# Shaping a nanobody to fit a DUF4160 protein

How does a binder hold a surface where acidic glutamates lie among histidines, tyrosines and exposed backbone? Polar groups give up water when they are covered, so they need new partners, while the nonpolar patches between them need a close fit. This is the problem posed by a site of strands and loops on a DUF4160 domain-containing protein from Bacteroidota.

Target sequence: MPTISIIDSIKIDVYSREHPPPHFHAIYAEYEELIIISTLETYQGELPKTQRKKVIKWAKGREDILLENFKRLNPRL

Starting nanobody (VHH): QLQLQESGPGLVKPSETLSLTCTVSGGSSKSSFLLVGWIRQPPGKGLEWIGDIYFGENTKYNPSLENRVTISVDTSKNQFSLKLSSVTAADTAVYYCARLRHDDYGRTRVDVRGQGTLVTVSS

Predicted starting complex, target first:
């Protein structure tokens, strides 16, 4: 399962066969943002401001776990 | 709501380049173009994946077509395109543009598809 968590209808996914830098996907309705795990900065895409704030708040302090999942799903990187 | 519309010539001569544009409306331009692509359906046959482009730069193409296909994105115009060179009658098909997303297993699936446009390759 690629879904790490669901936060107020925002899906947090980490996928296999990805490319660096390590990132996760935050998905809300038609919106999707890829967020760099180490910096929590936008890699690509966007979320509405409210949802983005919730995702960043959730991700702070969880960077090591997110990175562990990314490395597990992308072992060749 | 996100909508996709194909446009381009319906008739292309053999050996020439098939060129289609997909216009995207009704969604977030930054999110809607994360993963987009093209599929086609030749007469009497199933759907065939042509290719997709991820982040506007990472292309993957059907190996049977990869020497002849180019997919590109122009977010300033809310469009992405298909060029298929050196066409033959075998390239006659209904062409669909699509916004793609990951399914519950992380595989790519069509999320939104255009109505399709018939392109006939004929003298």
């Amino acid at each position: 399962m690629p879904t790490i968590s669901i936060i107020d209808s925002i899906k947090i996914d980490v996928y296999s066969r990805e490319h660096p830098p390590p990132h996760f996907h935050a998905i809300y309705a038609e919106y999707e943002e890829l967020i760099i795990i180490s910096t929590l900065e936008t890699y690509q895409g966007e979320l509405p401001k409210t949802q983005r704030k919730k995702v960043i708040k959730w991700a702070k302090g969880r960077e090591d776990i997110l990175l562990e999942n990314f490395k597990r799903l992308n072992p060749r990187l | 709501q996100l909508q996709l519309q194909e446009s381009g010539p319906g008739l292309v001569k053999p050996s020439e380049t098939l060129s289609l544009t997909c216009t995207v409306s009704g969604g977030s331009s930054k999110s809607s173009f994360l993963l987009v692509g093209w599929i086609r359906q030749p007469p009497g046959k199933g759907l065939e994946w042509i290719g997709d482009i991820y982040f506007g730069e990472n292309t993957k193409y059907n190996p049977s077509l990869e020497n002849r296909v180019t997919i590109s994105v122009d977010t300033s115009k809310n469009q992405f395109s298909l060029k298929l060179s050196s066409v033959t009658a075998a390239d006659t098909a209904v062409y669909y543009c699509a916004r793609l997303r990951h399914d519950d297993y992380g595989r790519t699936r069509v999320d939104v598809r255009g109505q399709g446009t018939l392109v006939t390759v004929s003298s």

All structures and binding effects here come from computation, and none has been measured. Numbering runs sequentially along each chain rather than following an antibody scheme. Each candidate is compared with the template, the best design so far, which at first is the starting nanobody.

## Ser31→Tyr

Binder Ser31, in the CDR1 loop, rests against target Tyr31 and hydrogen-bonds to the backbone of target Glu32 and Glu46. With tyrosine in its place, would the binder lose grip?

Prediction: Yes, its grip would loosen. The candidate has no reliable bound structure, but a large ring probably cannot fit where serine approaches the backbone so closely.

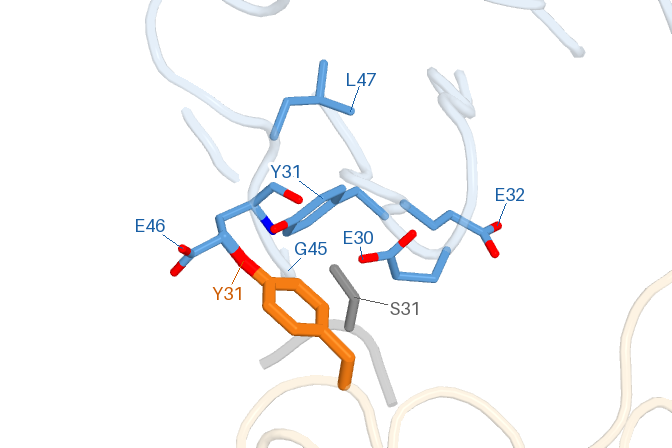
Ser31→Tyr near target Tyr31, Glu32 and Glu46, with the old side chain gray, the new one orange and target residues blue. Dashes in these pictures mark polar contacts in a single prediction; only those that persist from model to model count as bonds in the text.

## Arg99→Gly

In the binder's CDR3, Arg99 hydrogen-bonds to the backbone of target Glu30. Does changing it to glycine weaken the interaction?

Prediction: Yes, the interaction weakens. How this candidate would sit is uncertain. Glycine has no side chain to reach the target, and it may also make the loop floppier.

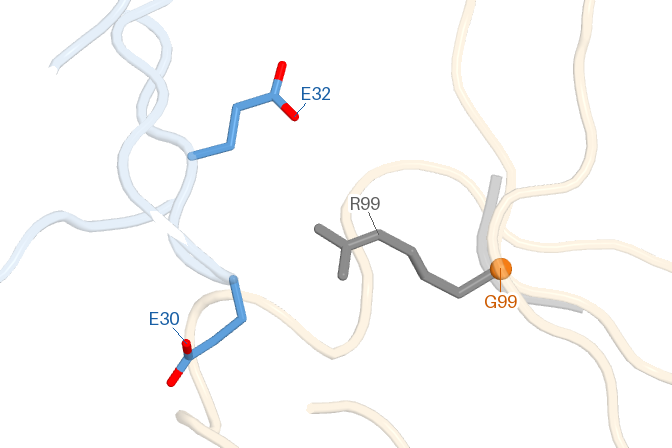
Arg99→Gly, overlaid on the template's pose, near target Glu30 and Glu32.

## His102→Val

Binder His102, also in CDR3, lies against target Tyr15. Does valine here render the binder less effective?

Prediction: Yes, it binds less effectively. No trustworthy pose emerges, though a short, branched side chain is plausibly a poor substitute for a flat ring beside tyrosine.

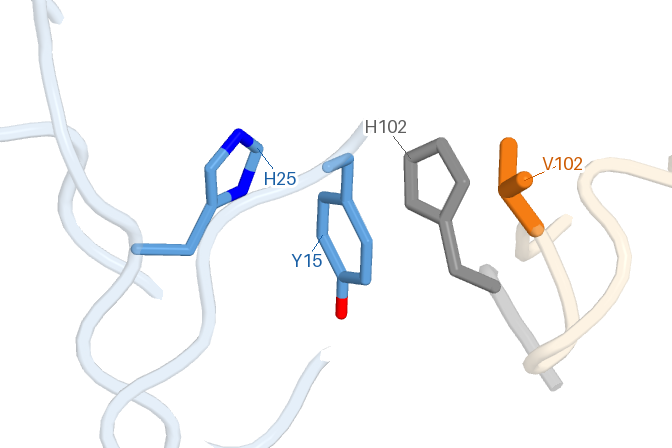
His102→Val, overlaid on the template's pose, near target Tyr15 and His25.

## Phe55→Ala

In CDR2, binder Phe55 touches target His19, Leu34, Tyr43 and Gln44. Should trimming it to alanine be avoided?

Prediction: No, it boosts binding, and this candidate becomes the template.

Ala55 still touches target Tyr43, and its backbone hydrogen-bonds to target Gln44. Binder Tyr54 gains a hydrogen bond to target His23 and contact with target Leu34, while binder Glu57 bonds to target Tyr43. However, binder Arg99 and Arg101 lose their bonds to the backbone of target Glu30 and Ala29, respectively. The phenyl ring may have kept its neighbours from settling onto the target.

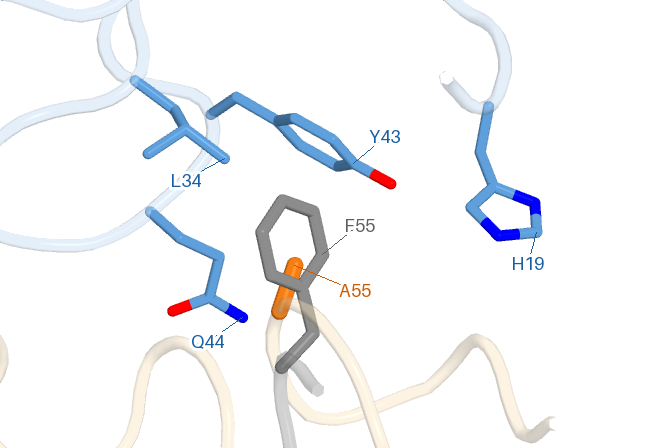
Phe55→Ala beside target His19, Leu34, Tyr43 and Gln44.

## Ser31→Arg

Binder Ser31 still sits against target Tyr31, bonded to the backbone of target Glu32 and Glu46. If the arginine variant were made, would it lose grip?

Prediction: Yes, its grip would loosen greatly, and its placement is unresolved. A positive charge looks attractive among glutamates, but serine engages their backbone, and arginine is probably too long to do the same.

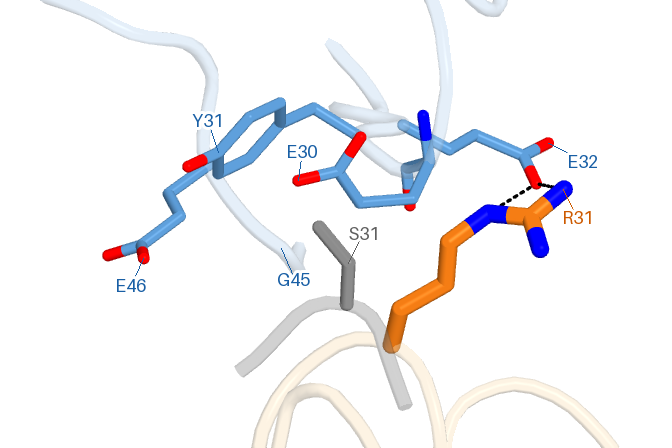
Ser31→Arg among target Glu30, Tyr31, Glu32 and Glu46.

## Asn58→Ser

The template's Asn58, in CDR2, contacts target His19 and hydrogen-bonds to target Tyr43. Does a change to serine weaken the interaction?

Prediction: Yes, it does. Without a dependable structure the cause is unclear, although serine may be too short to reach these residues.

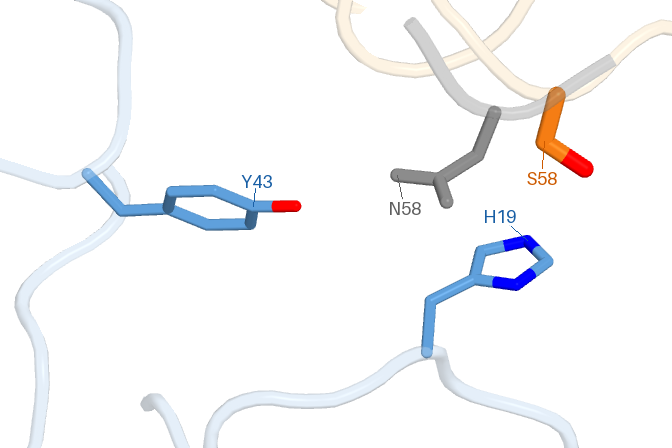
Asn58→Ser near target His19 and Tyr43.

## Ala55→Ser

Binder Ala55 touches target Tyr43 and bonds through its backbone to target Gln44. Does serine, with its added hydroxyl, render the binder less effective?

Prediction: No, it is about equally effective, and the template keeps alanine.

Ser55 hydrogen-bonds to target His19 and Gln44 and leans on that histidine, but binder Tyr54 loses its bond to target His23. The gains and losses may roughly cancel.

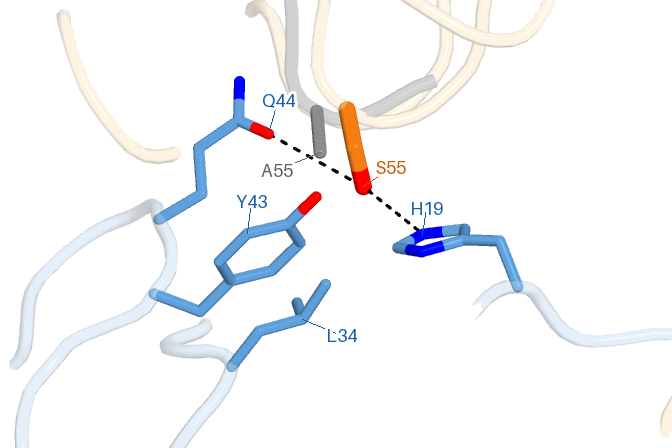
Ala55→Ser beside target His19, Leu34, Tyr43 and Gln44.

## Leu34→Ile

The binder's Leu34, in CDR1, nestles against the target's Glu32, Leu34, Gln44 and Gly45. Should exchanging it for isoleucine be avoided?

Prediction: No, it boosts binding greatly. Ile34 joins Ala55 in the template.

Isoleucine touches the same target residues except Gln44, so the contacts do not explain the gain. Branching closer to the backbone may give a better fit or steady the local conformation.

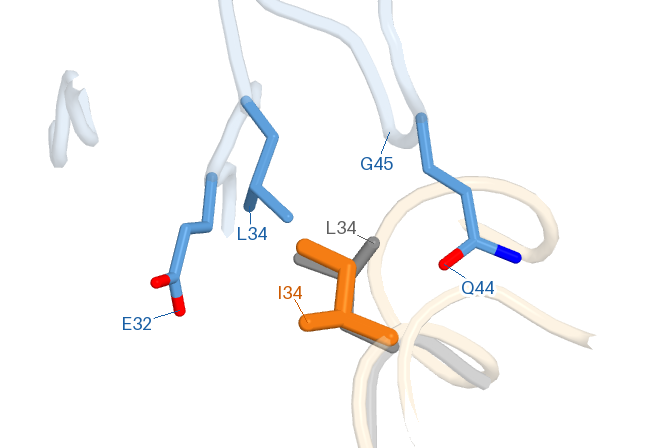
Binder Leu34→Ile against target Glu32, Leu34, Gln44 and Gly45.

## Ser32→Ala

Binder Ser32 lies in CDR1 and makes no lasting contact with the target. If it became alanine, would the binder lose grip?

Prediction: No, its grip would tighten greatly. The template now carries Ala32, Ile34 and Ala55.

Alanine makes no lasting contact either. Elsewhere, binder Arg99 and Arg101 regain their bonds to the backbone of target Glu30 and Ala29, while binder Asn58 loses its bond to target Tyr43. The effect seems indirect, perhaps arising from how the loops sit together.

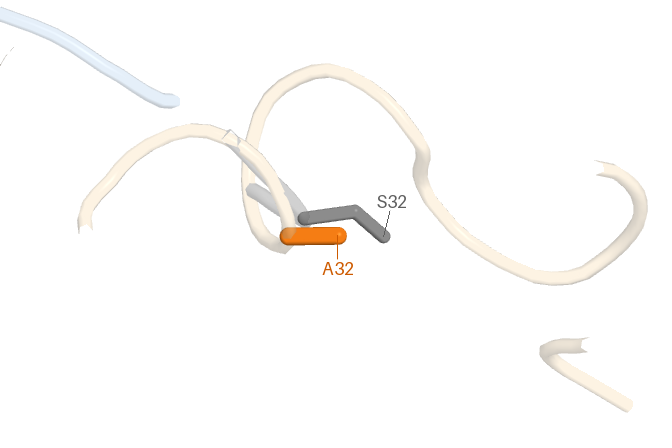
Ser32→Ala, with no target residue near enough to be drawn.

## Arg99→Met

In this template, binder Arg99 again bonds to the backbone of target Glu30. Does methionine in its place weaken the interaction?

Prediction: Yes, it weakens severely, and no bound arrangement is convincing. Methionine is long but has neither a charge nor a side-chain hydrogen-bond donor, suggesting that length alone is not enough.

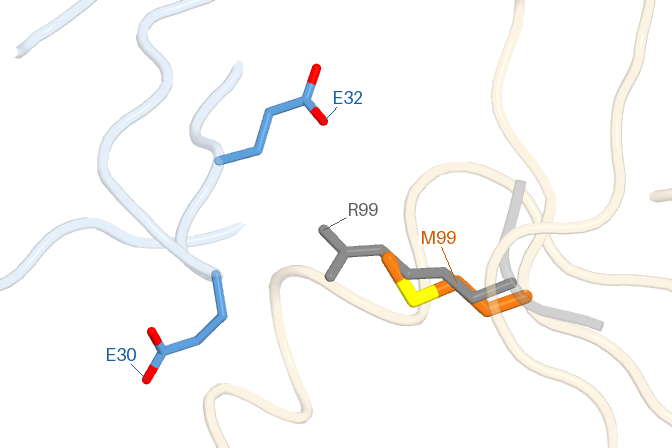
Arg99→Met near target Glu30 and Glu32.

## Arg99→Ser

Serine offers a short, polar alternative to binder Arg99, the partner of target Glu30's backbone. Does this change render the binder less effective?

Prediction: Yes, far less effective.

Ser99 has no stable contact with the target, and binder Arg101 trades its bond to the backbone of target Ala29 for one to that of Glu30. Taken with glycine and methionine, this suggests that the position needs reach combined with hydrogen bonding or positive charge.

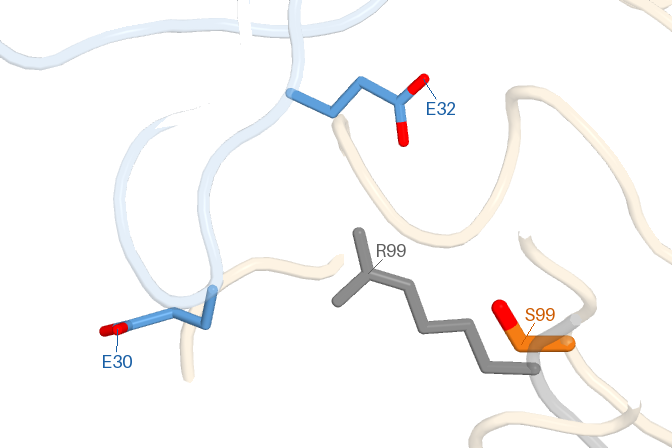
Arg99→Ser near target Glu30 and Glu32.

## Ser31→Met

Binder Ser31 now touches target Tyr31 and Glu32 and keeps its bonds to the backbone of target Glu32 and Glu46. Should methionine be avoided here?

Prediction: Yes, binding drops sharply.

Met31 lies against target Tyr31, Gly45 and Glu46 without serine's hydrogen bonds. The backbone of binder Lys30 gains bonds to target Gln44 and Gly45, but binder Ala55 and Arg99 lose theirs to target Gln44 and Glu30. As with tyrosine and arginine, extra bulk seems unable to replace a small, well-placed hydroxyl.

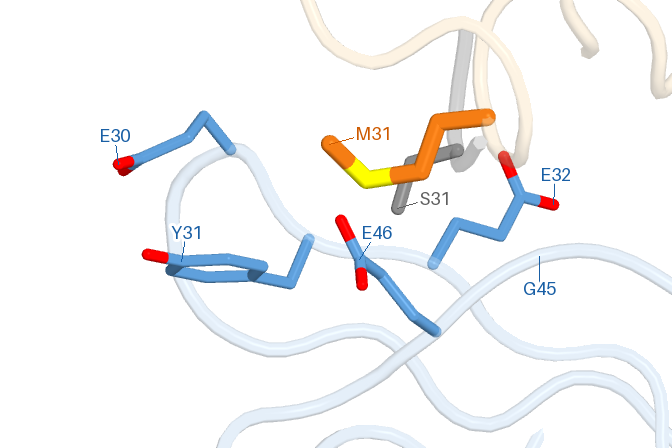
Ser31→Met among target Tyr31, Glu32, Gly45 and Glu46.

## Ile34→Lys

In the current template, binder Ile34 meets target Glu32, Leu34, Gln44 and Gly45. If the lysine variant were made, would it lose grip?

Prediction: Yes, its grip would loosen greatly. The new contacts cannot be assigned reliably. Despite the nearby glutamate, burying a charge beside target Leu34 is likely to be costly.

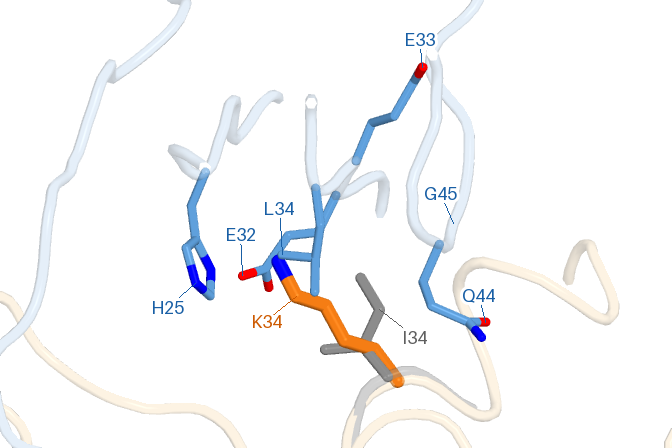
Ile34→Lys, overlaid on the template's pose, near target Glu32, Leu34, Gln44 and Gly45.

## Ser28→Lys

Binder Ser28, in CDR1, touches target Tyr31 and Glu46 and hydrogen-bonds to the latter. Does changing it to lysine weaken the interaction?

Prediction: Yes, by a wide margin.

Lys28 touches target Glu30 and Tyr31 and forms a salt bridge with that glutamate. The bond to target Glu46 disappears, as does binder Arg99's bond to the backbone of target Glu30. The new charge pair apparently cannot repay these losses.

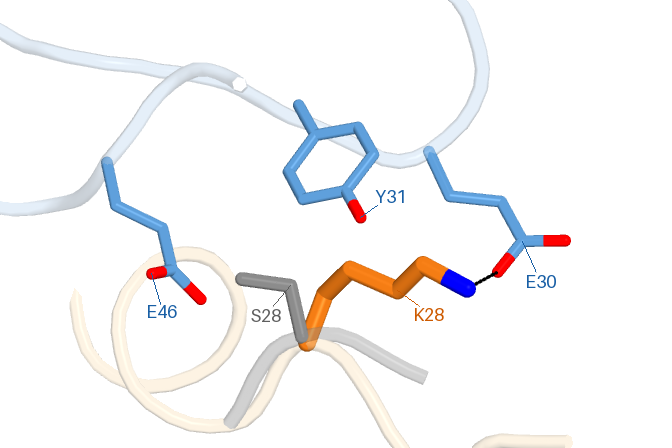
Ser28→Lys beside target Glu30, Tyr31 and Glu46.

## Ser28→Trp

Tryptophan puts a broad ring where binder Ser28 meets target Tyr31 and bonds to target Glu46. Does it render the binder less effective?

Prediction: Yes, much less effective.

Trp28 rests on target Glu30 and Tyr31. Like lysine, it gives up the bond to target Glu46, which points to that bond, or to serine's small size, as the useful feature.

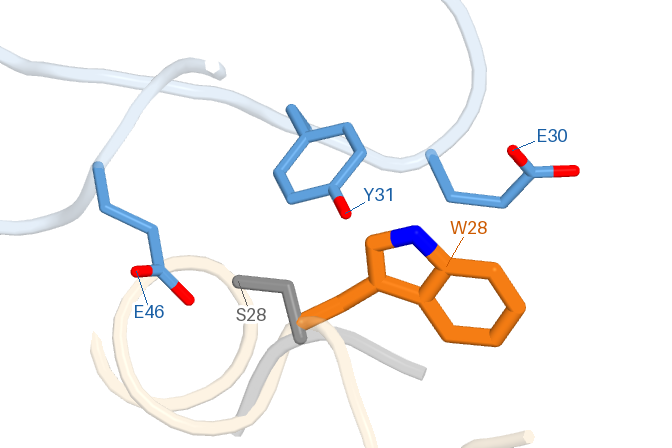
Ser28→Trp beside target Glu30, Tyr31 and Glu46.

## Ile34→Trp

Binder Ile34 fits against target Glu32, Leu34, Gln44 and Gly45. Should a larger hydrophobic residue, tryptophan, be avoided here?

Prediction: Yes, binding falls steeply, and the complex has no well-defined arrangement. The ring is probably too big. Alongside leucine and lysine, it suggests that shape matters here as well as nonpolar character.

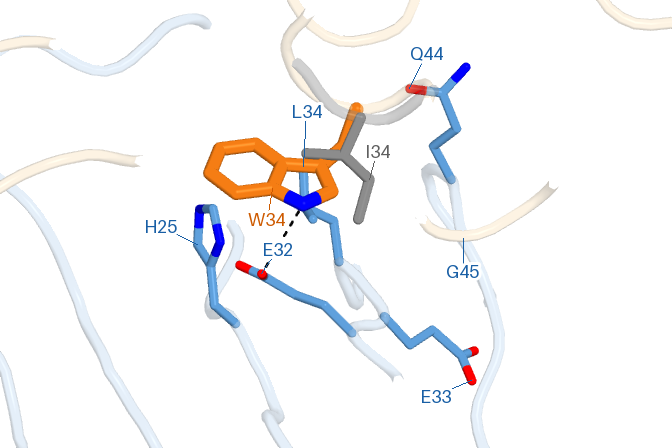
Ile34→Trp near target His25, Glu32, Leu34, Gln44 and Gly45.

## Tyr54→Phe

In CDR2, binder Tyr54 hydrogen-bonds to target Glu18, His23 and His25 and also touches target His19 and Leu34. If phenylalanine replaced it, removing only the hydroxyl, would the binder lose grip?

Prediction: Yes, its grip would loosen.

Phe54 contacts target His19, His23, Leu34 and Tyr43 but cannot make tyrosine's hydrogen bonds, and binder Ala55 loses its backbone bond to target Gln44. The hydroxyl probably anchors the ring in this polar cluster.

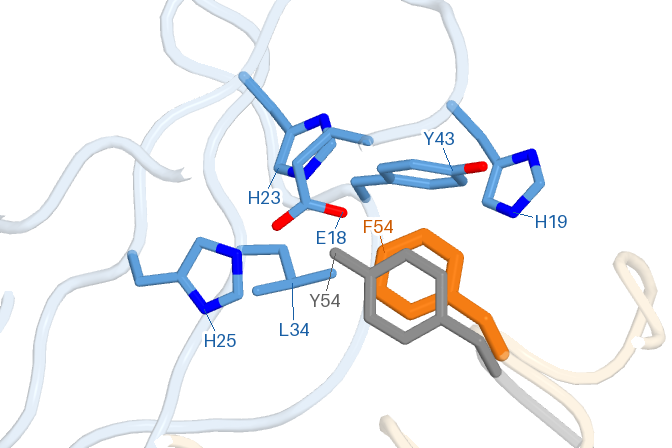
Tyr54→Phe among target Glu18, His19, His23, His25, Leu34 and Tyr43.

## Ser32→Ala, Leu34→Ile and Phe55→Ala together

The best design overall carries these three changes. It is predicted to bind far better than the starting nanobody, and its interface is modelled with confidence.

Its sequence: QLQLQESGPGLVKPSETLSLTCTVSGGSSKSAFILVGWIRQPPGKGLEWIGDIYAGENTKYNPSLENRVTISVDTSKNQFSLKLSSVTAADTAVYYCARLRHDDYGRTRVDVRGQGTLVTVSS

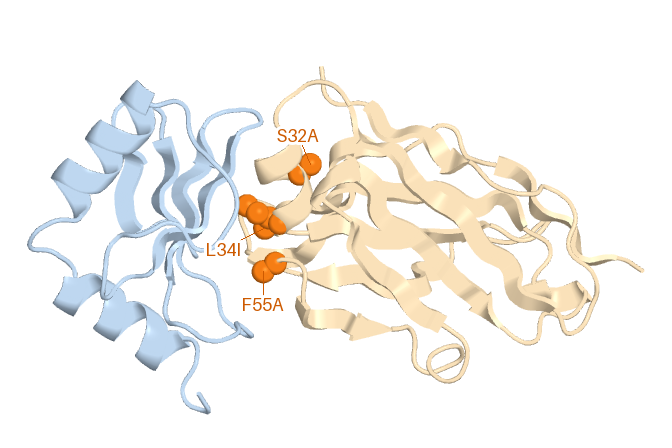
The whole complex, with the target pale blue, the binder pale orange and the changed side chains of Ala32, Ile34 and Ala55 as orange spheres.

## What this target wants from a binder

In the binder's CDR1, the predictions favor small hydrogen-bonding residues: Ser28 for target Glu46, and Ser31 for the backbone of target Glu32 and Glu46. They prefer compact, nonpolar isoleucine at binder position 34, and alanine over serine at 32, where the benefit appears indirect.

In CDR2, they favor Tyr54 with its hydroxyl among target Glu18, His23 and His25, a small alanine or serine at binder position 55, and Asn58 beside target His19. In CDR3, they favor Arg99 reaching the backbone of target Glu30 and the ring of His102 against target Tyr15. The model also shows salt bridges from binder Arg101 to target Glu32 and from binder Asp104 to target Lys11, though no candidate tests them.

The predictions argue against bulk at binder positions 28, 31 and 55, lysine or tryptophan at 34, and removing the Tyr54 hydroxyl or the charged tip of Arg99. Although the site is rich in glutamate, every candidate that adds a positive residue is predicted to bind far worse, so fit and hydrogen-bond geometry appear to be better guides than charge alone.